A tryptophan flanked by phenylalanines marks one end of a long, mostly nonpolar helical surface on the target, a SMODS and SLOG-associating 2TM effector domain-containing protein from Pseudomonadota. The binder is a 66-residue minibinder that lays two helices along this surface. Every structure and outcome here is predicted, and none is measured.

Target sequence: MDPNTEISNENVRLKRSNKPGGDLHPAISSELFWDEEHRRQSLDVVFKRAEDHALNAINWYLHAKRSKKNCAQFLRIGMIGSSAIAGLLPLLSQIFQNQLSSLSPAWTTVALGVAGVLMAIDKFFGCSNAWMRFIAAEHRIRQALHEFQMDYDIEQSKWMDNLPSSEQAQAMLSRCKAFISQVDTLILQETNEWLVEFQNAIKQKDKPAQAKPILPQ

Starting binder: SNEIVEEFEKGRRLMKRTVKFLKKFAEKNFSGKELKILQKILDALDEVIDEYFDDYMEKYDEVMNQ

Backbone model:
Amino acid sequence: MDPNTEISNENVRLKRSNKPGGDLHPAISSELFWDEEHRRQSLDVVFKRAEDHALNAINWYLHAKRSKKNCAQFLRIGMIGSSAIAGLLPLLSQIFQNQLSSLSPAWTTVALGVAGVLMAIDKFFGCSNAWMRFIAAEHRIRQALHEFQMDYDIEQSKWMDNLPSSEQAQAMLSRCKAFISQVDTLILQETNEWLVEFQNAIKQKDKPAQAKPILPQ
Amino acid sequence: SNEIVEEFEKGRRLMKRTVKFLKKFAEKNFSGKELKILQKILDALDEVIDEYFDDYMEKYDEVMNQ
């Protein structure tokens, strides 16, 4: 009884190599072989590629949402601080007359100007809304990824120890394509929400005041 | 789509013009250490404006290239 089959299995895993840009393969991959013997390994490569596409998007949103949370906190602290300075300087000037005489109305003007710019940045970019959008997008992509992983596991369970047929491989490739398109659609959905918010922010920045809905009844 | 980019750049220019006004106002109304502090604050604000707009333009370009 020869127990060396473990070595043989390891060699199968290491056997695949092909030149990048082979003319008979799709432009995306020249490493894949679709004959009966190699289909399963090629499916695992395509699955991993699709999985990595979703994971890259998830990681981007995780980092981006942390940045947008920090952005919103910084802008709010800056706005509150600038407004407090602008409001308190005249009062402190009245209380501490000679020592604060250099804290003239000019400091109030600068503080209000800074607060106004920070408020415009916050309104224009919607950092709080961006943070919420990114949480939602990451969650939706993660949910789709978990469903895709389960679908792959279910299909593999149907193969058991057998190699997949050409029809089974094509079905799984179509599922991988559909999943990649699904992830791209979810990213586009978040981007479209951002574009709507951006367009609304641009329209409102040209108006001097928002008190104009006097007429709506 | 080019209208969106133009309106975005109008927003950037307006905010930077406001900061430029504040810098000139500070030069007229402050001196010494007070002016140096204000110049540092306003320069930082100018930089924050550009960072935020550049980040948005990067995301816009990524979307349009998908």

Each trial makes substitutions in the baseline, the best binder so far, and these carry forward only if predicted binding improves.

In trial 1, Phe30→His and Tyr56→Val are introduced into the starting binder, and predicted binding is weakened. Phe30, in the binder's loop, rests on target Ala106 and Trp107. Tyr56, in helix 2, lies against target Phe125, Trp194 and Phe198, with hydrogen bonds to Trp194 and the Phe125 backbone. The variant cannot be placed reliably, and a loss of nonpolar contact at either site could be responsible.

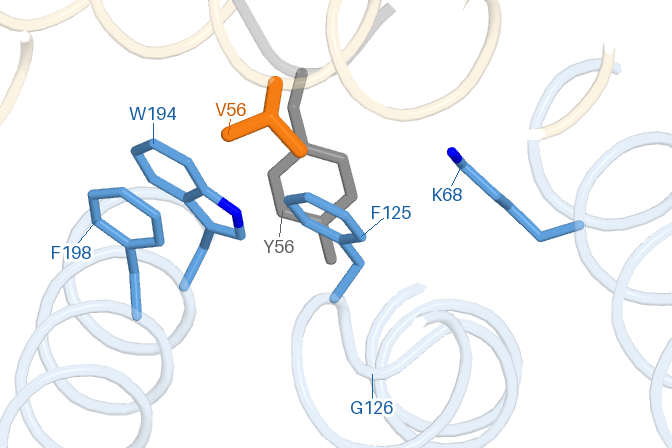
Tyr56→Val, with the old side chain in gray, the new one in orange and target residues, including Phe125, Trp194 and Phe198, in blue. The close-ups each come from a single predicted structure, whose polar contacts are dashed; the text follows the consensus of the predictions, so the two can differ.

When trial 2 brings Glu7→Trp and Lys10→His into helix 1, modelled binding holds steady. Position 7 keeps its contact with target Ile202 and exchanges a salt bridge to Lys205 for packing against Phe124 and Ala201. A few contacts elsewhere lapse, so gains and losses may cancel. Neither residue at position 10 engages the target consistently.

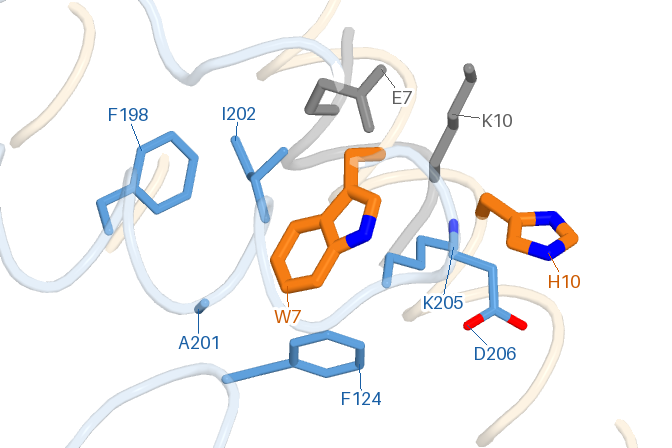
Glu7→Trp and Lys10→His, with target Phe124, Ala201, Ile202 and Lys205.

For the binder carrying Leu22→Trp and Leu45→Trp in trial 3, association is computed to be less favorable than for the baseline. Leu22 in helix 1 sits over target Gly113, and Leu45 in helix 2 meets target Val114, Val117 and Leu118. No dependable pose emerges for the variant, perhaps because these closely packed helices leave too little room for indole rings.

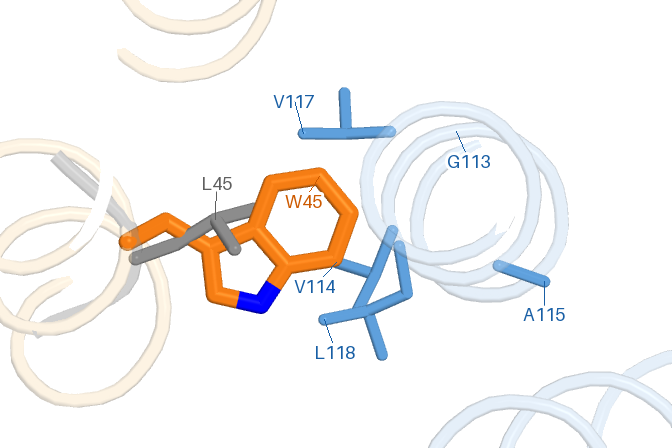
Leu45→Trp laid onto the baseline pose, with target Val114, Val117 and Leu118.

Should Val48→Ile and Lys59→Ile be adopted, as in trial 4, the target is expected to be held about equally tightly. In helix 2, Val48 only grazes target Ile121, whereas Ile48 reaches Phe74. Position 59 gives up its salt bridge to target Glu190 and leans on Thr191. The pose shifts, and the added packing may just offset the lost charge pair.

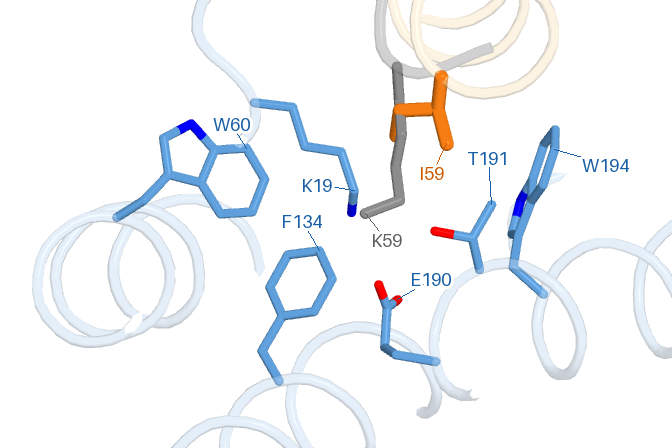
Lys59→Ile, with target Glu190, Thr191 and Trp194.

Relative to the baseline, Phe30→His and Leu45→Tyr in trial 5 weaken the predicted association. The variant's placement is uncertain. Histidine offers target Ala106 and Trp107 a more polar ring, while tyrosine brings bulk and a hydroxyl to the aliphatic patch around target Val117. Either could be costly.

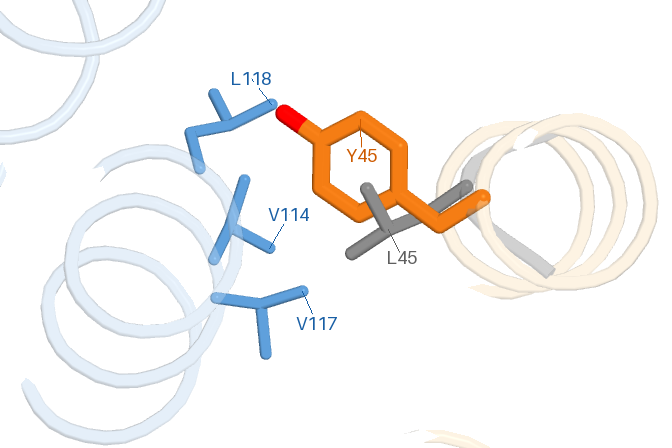
Leu45→Tyr laid onto the baseline pose, with target Val114, Val117 and Leu118.

Introduce Phe25→Arg and Glu34→His, as trial 6 does, and the prediction is a decline in binding. Phe25 in helix 1 covers target Ala106, Thr109 and Val110, and Glu34 in helix 2 lies against target Trp107. The new contacts cannot be modelled with confidence. Those small, uncharged target residues seem poor partners for arginine, though the histidine may also contribute.

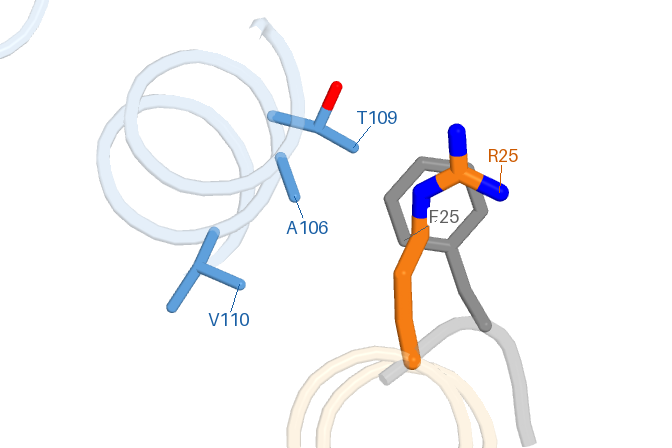
Phe25→Arg, with target Ala106, Thr109 and Val110.

When Phe25→Trp and Phe30→Met are introduced in trial 7, predicted binding is weakened. The two binder phenylalanines together cover the target from Ala106 to Val110, and their replacements yield no trustworthy pose. Both new residues are hydrophobic, which suggests that shape matters here as well as nonpolar character.

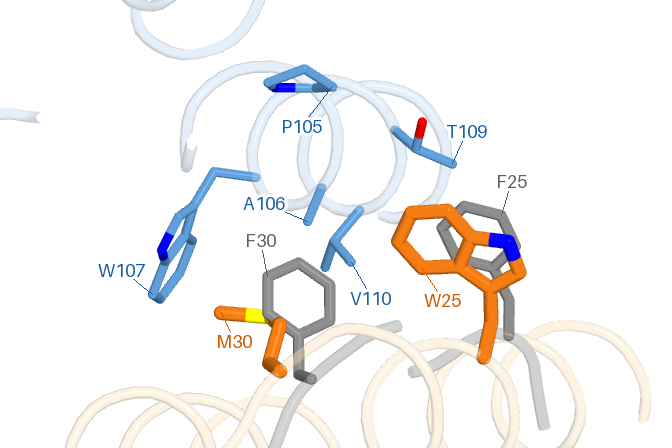
Phe25→Trp and Phe30→Met, with target Ala106, Trp107, Thr109 and Val110.

With Gly11→Ala and Lys59→Arg in trial 8, modelled binding improves. Gly11 in helix 1 scarcely reaches target Phe124, but alanine sets a methyl group against the ring and is also generally better suited to a helix. Arg59 keeps the salt bridge to target Glu190 and adds a hydrogen bond to Thr191, despite approaching the positive Arg133. Either substitution may supply the gain, and both join the baseline.

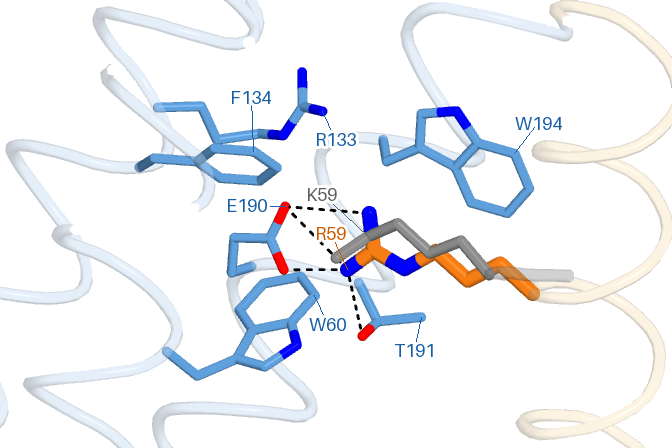
Lys59→Arg, with target Arg133, Glu190, Thr191 and Trp194.

For the binder carrying Leu14→Asp and Tyr56→Trp in trial 9, predicted association is on par with the baseline. Position 14 in helix 1 goes from no consistent contact to brushing target Lys205. Trp56 still lies against target Phe125 and Trp194 but lacks the hydrogen bond to the Phe125 backbone, so that bond appears dispensable.

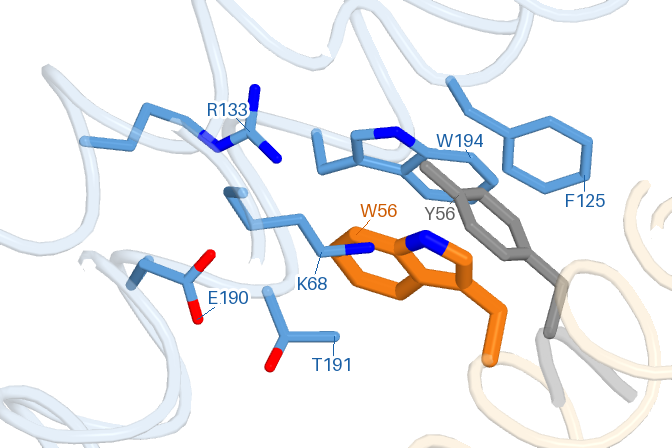
Tyr56→Trp, with target Phe125 and Trp194.

Should Glu34→Ile and Tyr52→Ile be adopted, as in trial 10, the target is expected to be held more weakly. Position 34 loses its hold on target Trp107. Tyr52 in helix 2 spans target Cys71, Ile121, Phe125 and Cys127, of which isoleucine retains only Phe125. Packing thins at both sites, and the trial does not separate their effects.

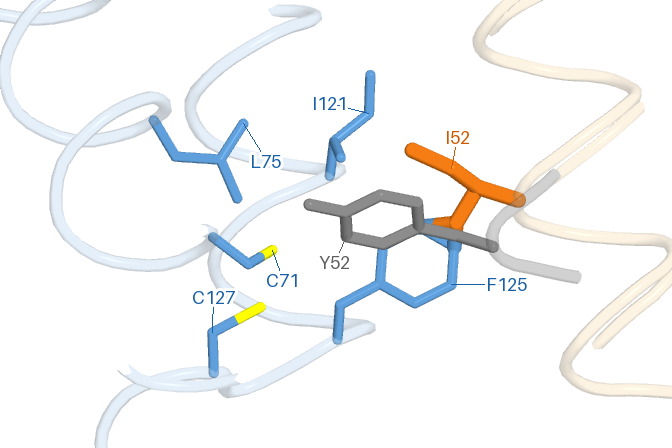
Tyr52→Ile, with target Cys71, Ile121, Phe125 and Cys127.

Relative to the baseline, Glu34→Asp and Tyr56→Met in trial 11 leave the computed association much the same. The shorter Asp34 still reaches target Trp107. Met56 forgoes the backbone hydrogen bond but fits among target Phe125, Trp194 and Phe198, suggesting that a flexible chain can stand in for a ring there.

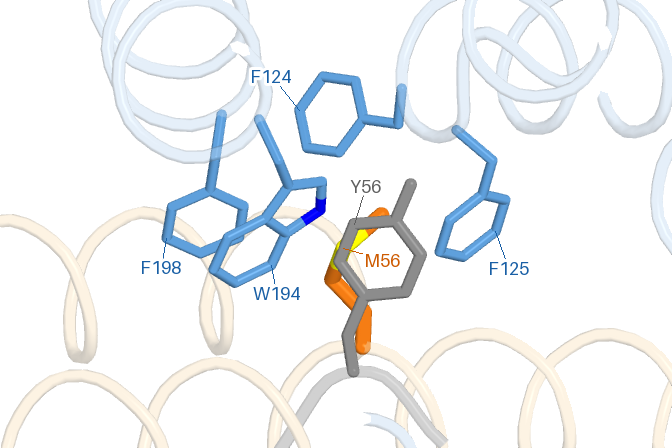
Tyr56→Met, with target Phe125, Trp194 and Phe198.

Introduce Met15→Lys and Phe53→Leu in trial 12 and the result is a large decline in predicted binding. Met15 in helix 1 nestles among target Ala120, Ile121 and Phe124, while Phe53 in helix 2 meets target Phe124 and Phe125. The variant has no reliable placement. Burying a charge in this nonpolar center is a plausible cause, as is the loss of aromatic packing beside it.

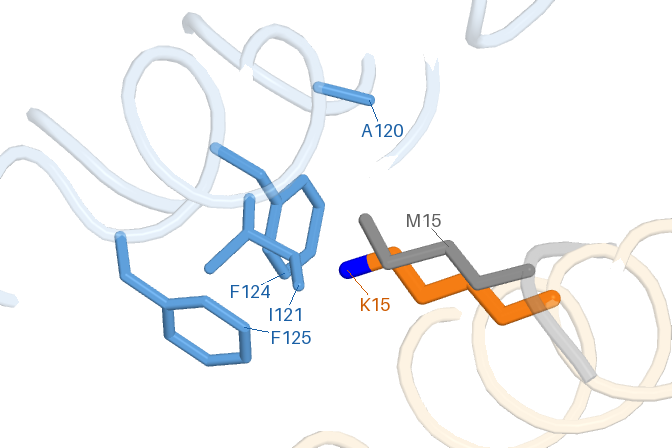
Met15→Lys laid onto the baseline pose, with target Ala120, Ile121, Phe124 and Phe125.

When Tyr52→Lys is introduced alone in trial 13, predicted binding is left essentially unchanged. Lysine keeps contact with target Cys71 and Phe125, presumably through its methylene chain, although its charge comes near target Lys68. The tyrosine ring and its wider reach therefore seem unnecessary.

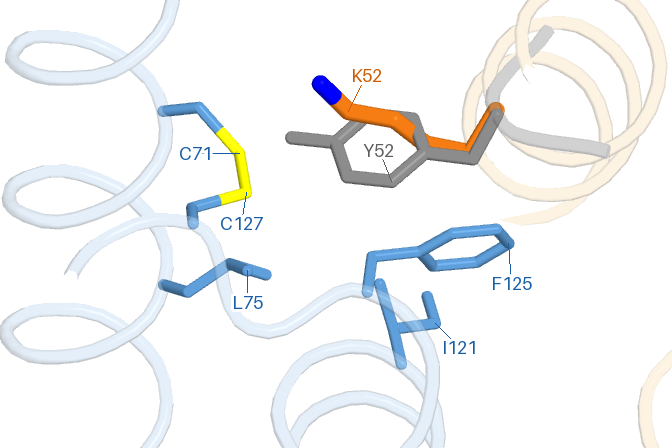
Tyr52→Lys, with target Cys71, Ile121, Phe125 and Cys127.

With Ala11→His and Glu47→Ala in trial 14, modelled binding improves. His11 keeps the contact with target Phe124 and extends to Ile202, bridging two target helices. Position 47 in helix 2 has no regular partner before or after. The new contact makes histidine the likelier contributor, but an indirect effect of Ala47 cannot be excluded. Both are carried forward.

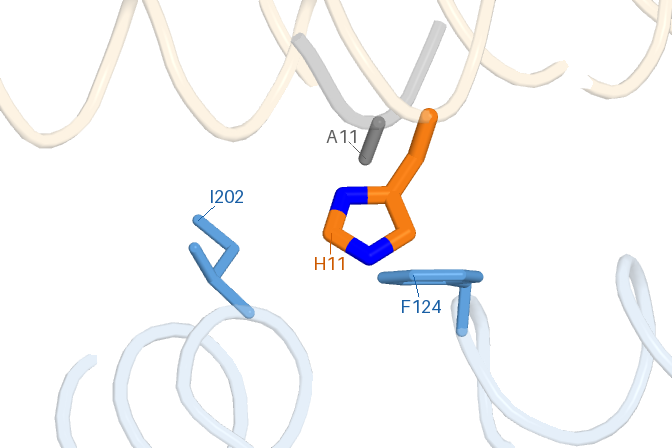
Ala11→His, with target Phe124 and Ile202.

For the binder carrying Ile4→Tyr and Tyr56→Glu in trial 15, computed association is about level with the baseline. Near the start of helix 1, Ile4 touches target Phe198 and Gln199, whereas tyrosine lies along Gln199, Ile202 and Lys203. Glu56 reproduces what Tyr56 does in this baseline, resting against target Phe125, Trp194 and Phe198 and hydrogen bonding to Trp194.

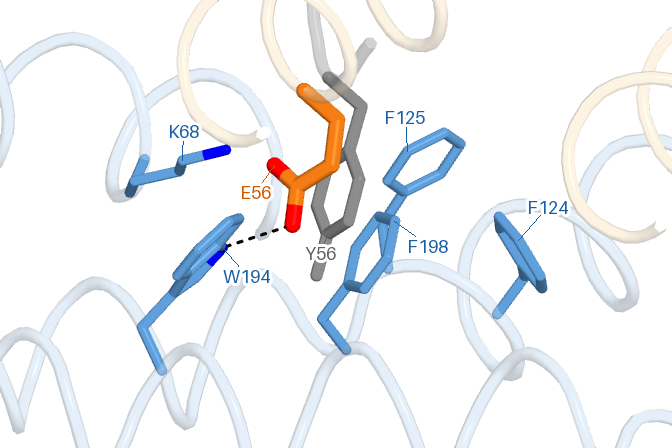
Tyr56→Glu, with target Phe125, Trp194 and Phe198.

Should Phe30→Met be adopted alone, as in trial 16, the target is expected to be held about as tightly. Methionine preserves the loop's contacts with target Ala106 and Trp107, although binder Val19 slips away from target Val117. This points to Phe25→Trp as the likelier liability in trial 7, with the caveat that the baseline has since changed.

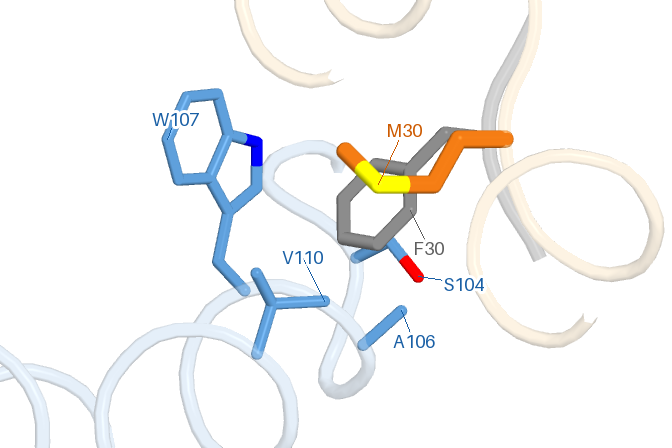
Phe30→Met, with target Ala106 and Trp107.

Relative to the baseline, Tyr56→Glu on its own in trial 17 strengthens the predicted association, and it is kept. Packing against target Phe125, Trp194 and Phe198 and the hydrogen bond to Trp194 all persist, so the contacts do not explain the gain. The comparison suggests that Ile4→Tyr cancels this benefit in trial 15.

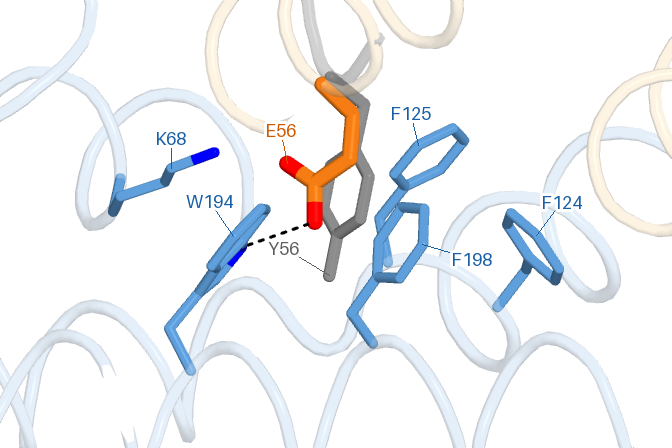
Tyr56→Glu, with target Lys68, Phe125, Trp194 and Phe198.

Introduce Ile4→Asp and Tyr52→Leu in trial 18 and the prediction is an improvement in binding. Position 4 leaves target Phe198 to hydrogen bond with Gln199 and touch Ile202. Leu52 keeps target Phe125 but gives up Cys71, Leu75 and Ile121, and binder Leu45 and Ile49 lose touch with target Leu118 and Val117, respectively. The new hydrogen bond may help, as may leucine's preference for helices, but neither substitution is tested alone. Both are kept.

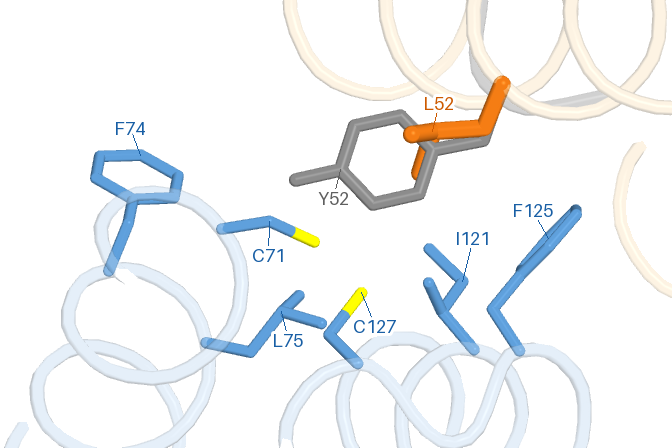
Tyr52→Leu, with target Cys71, Leu75, Ile121 and Phe125.

The best design overall is that of trial 18, which is predicted to bind far better than the start and has a confidently modelled interface. It carries Ile4→Asp, Gly11→His, Glu47→Ala, Tyr52→Leu, Tyr56→Glu and Lys59→Arg.

Final binder: SNEDVEEFEKHRRLMKRTVKFLKKFAEKNFSGKELKILQKILDALDAVIDELFDDEMERYDEVMNQ

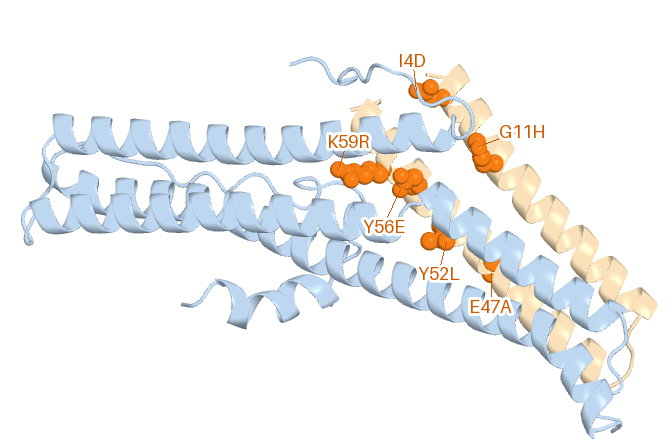
The whole final complex, with the target in pale blue, the binder in pale orange and the side chains that differ from the start as orange spheres.

The predictions favor a binder with a closely fitted nonpolar core. Binder Phe8, Met15 and Phe53 surround target Phe124, with His11 linking it to Ile202, while leucines at binder positions 22 and 45 cover the target helix from Gly113 to Val117. At the loop end, the favored arrangement is phenylalanine at binder position 25, phenylalanine or methionine at 30, and a side chain at 34 that reaches target Trp107, as glutamate and aspartate do.

At the other end, the predictions favor polar side chains with specific partners: binder Asp4 with target Gln199, Glu56 with target Trp194, and Arg59 with target Glu190. Binder position 56 also accepts tyrosine, tryptophan or methionine, and position 52 accepts leucine, tyrosine or lysine against target Phe125.

The choices to avoid are inferred from paired substitutions, so each is less certain on its own. They are positive charge at binder positions 15 and 25, larger rings at 22, 25 and 45, histidine at 30 or 34, leucine at 53, and β-branched residues at 34, 52 and 56. The largest predicted loss comes from disturbing Met15 and Phe53 together at the center of the interface.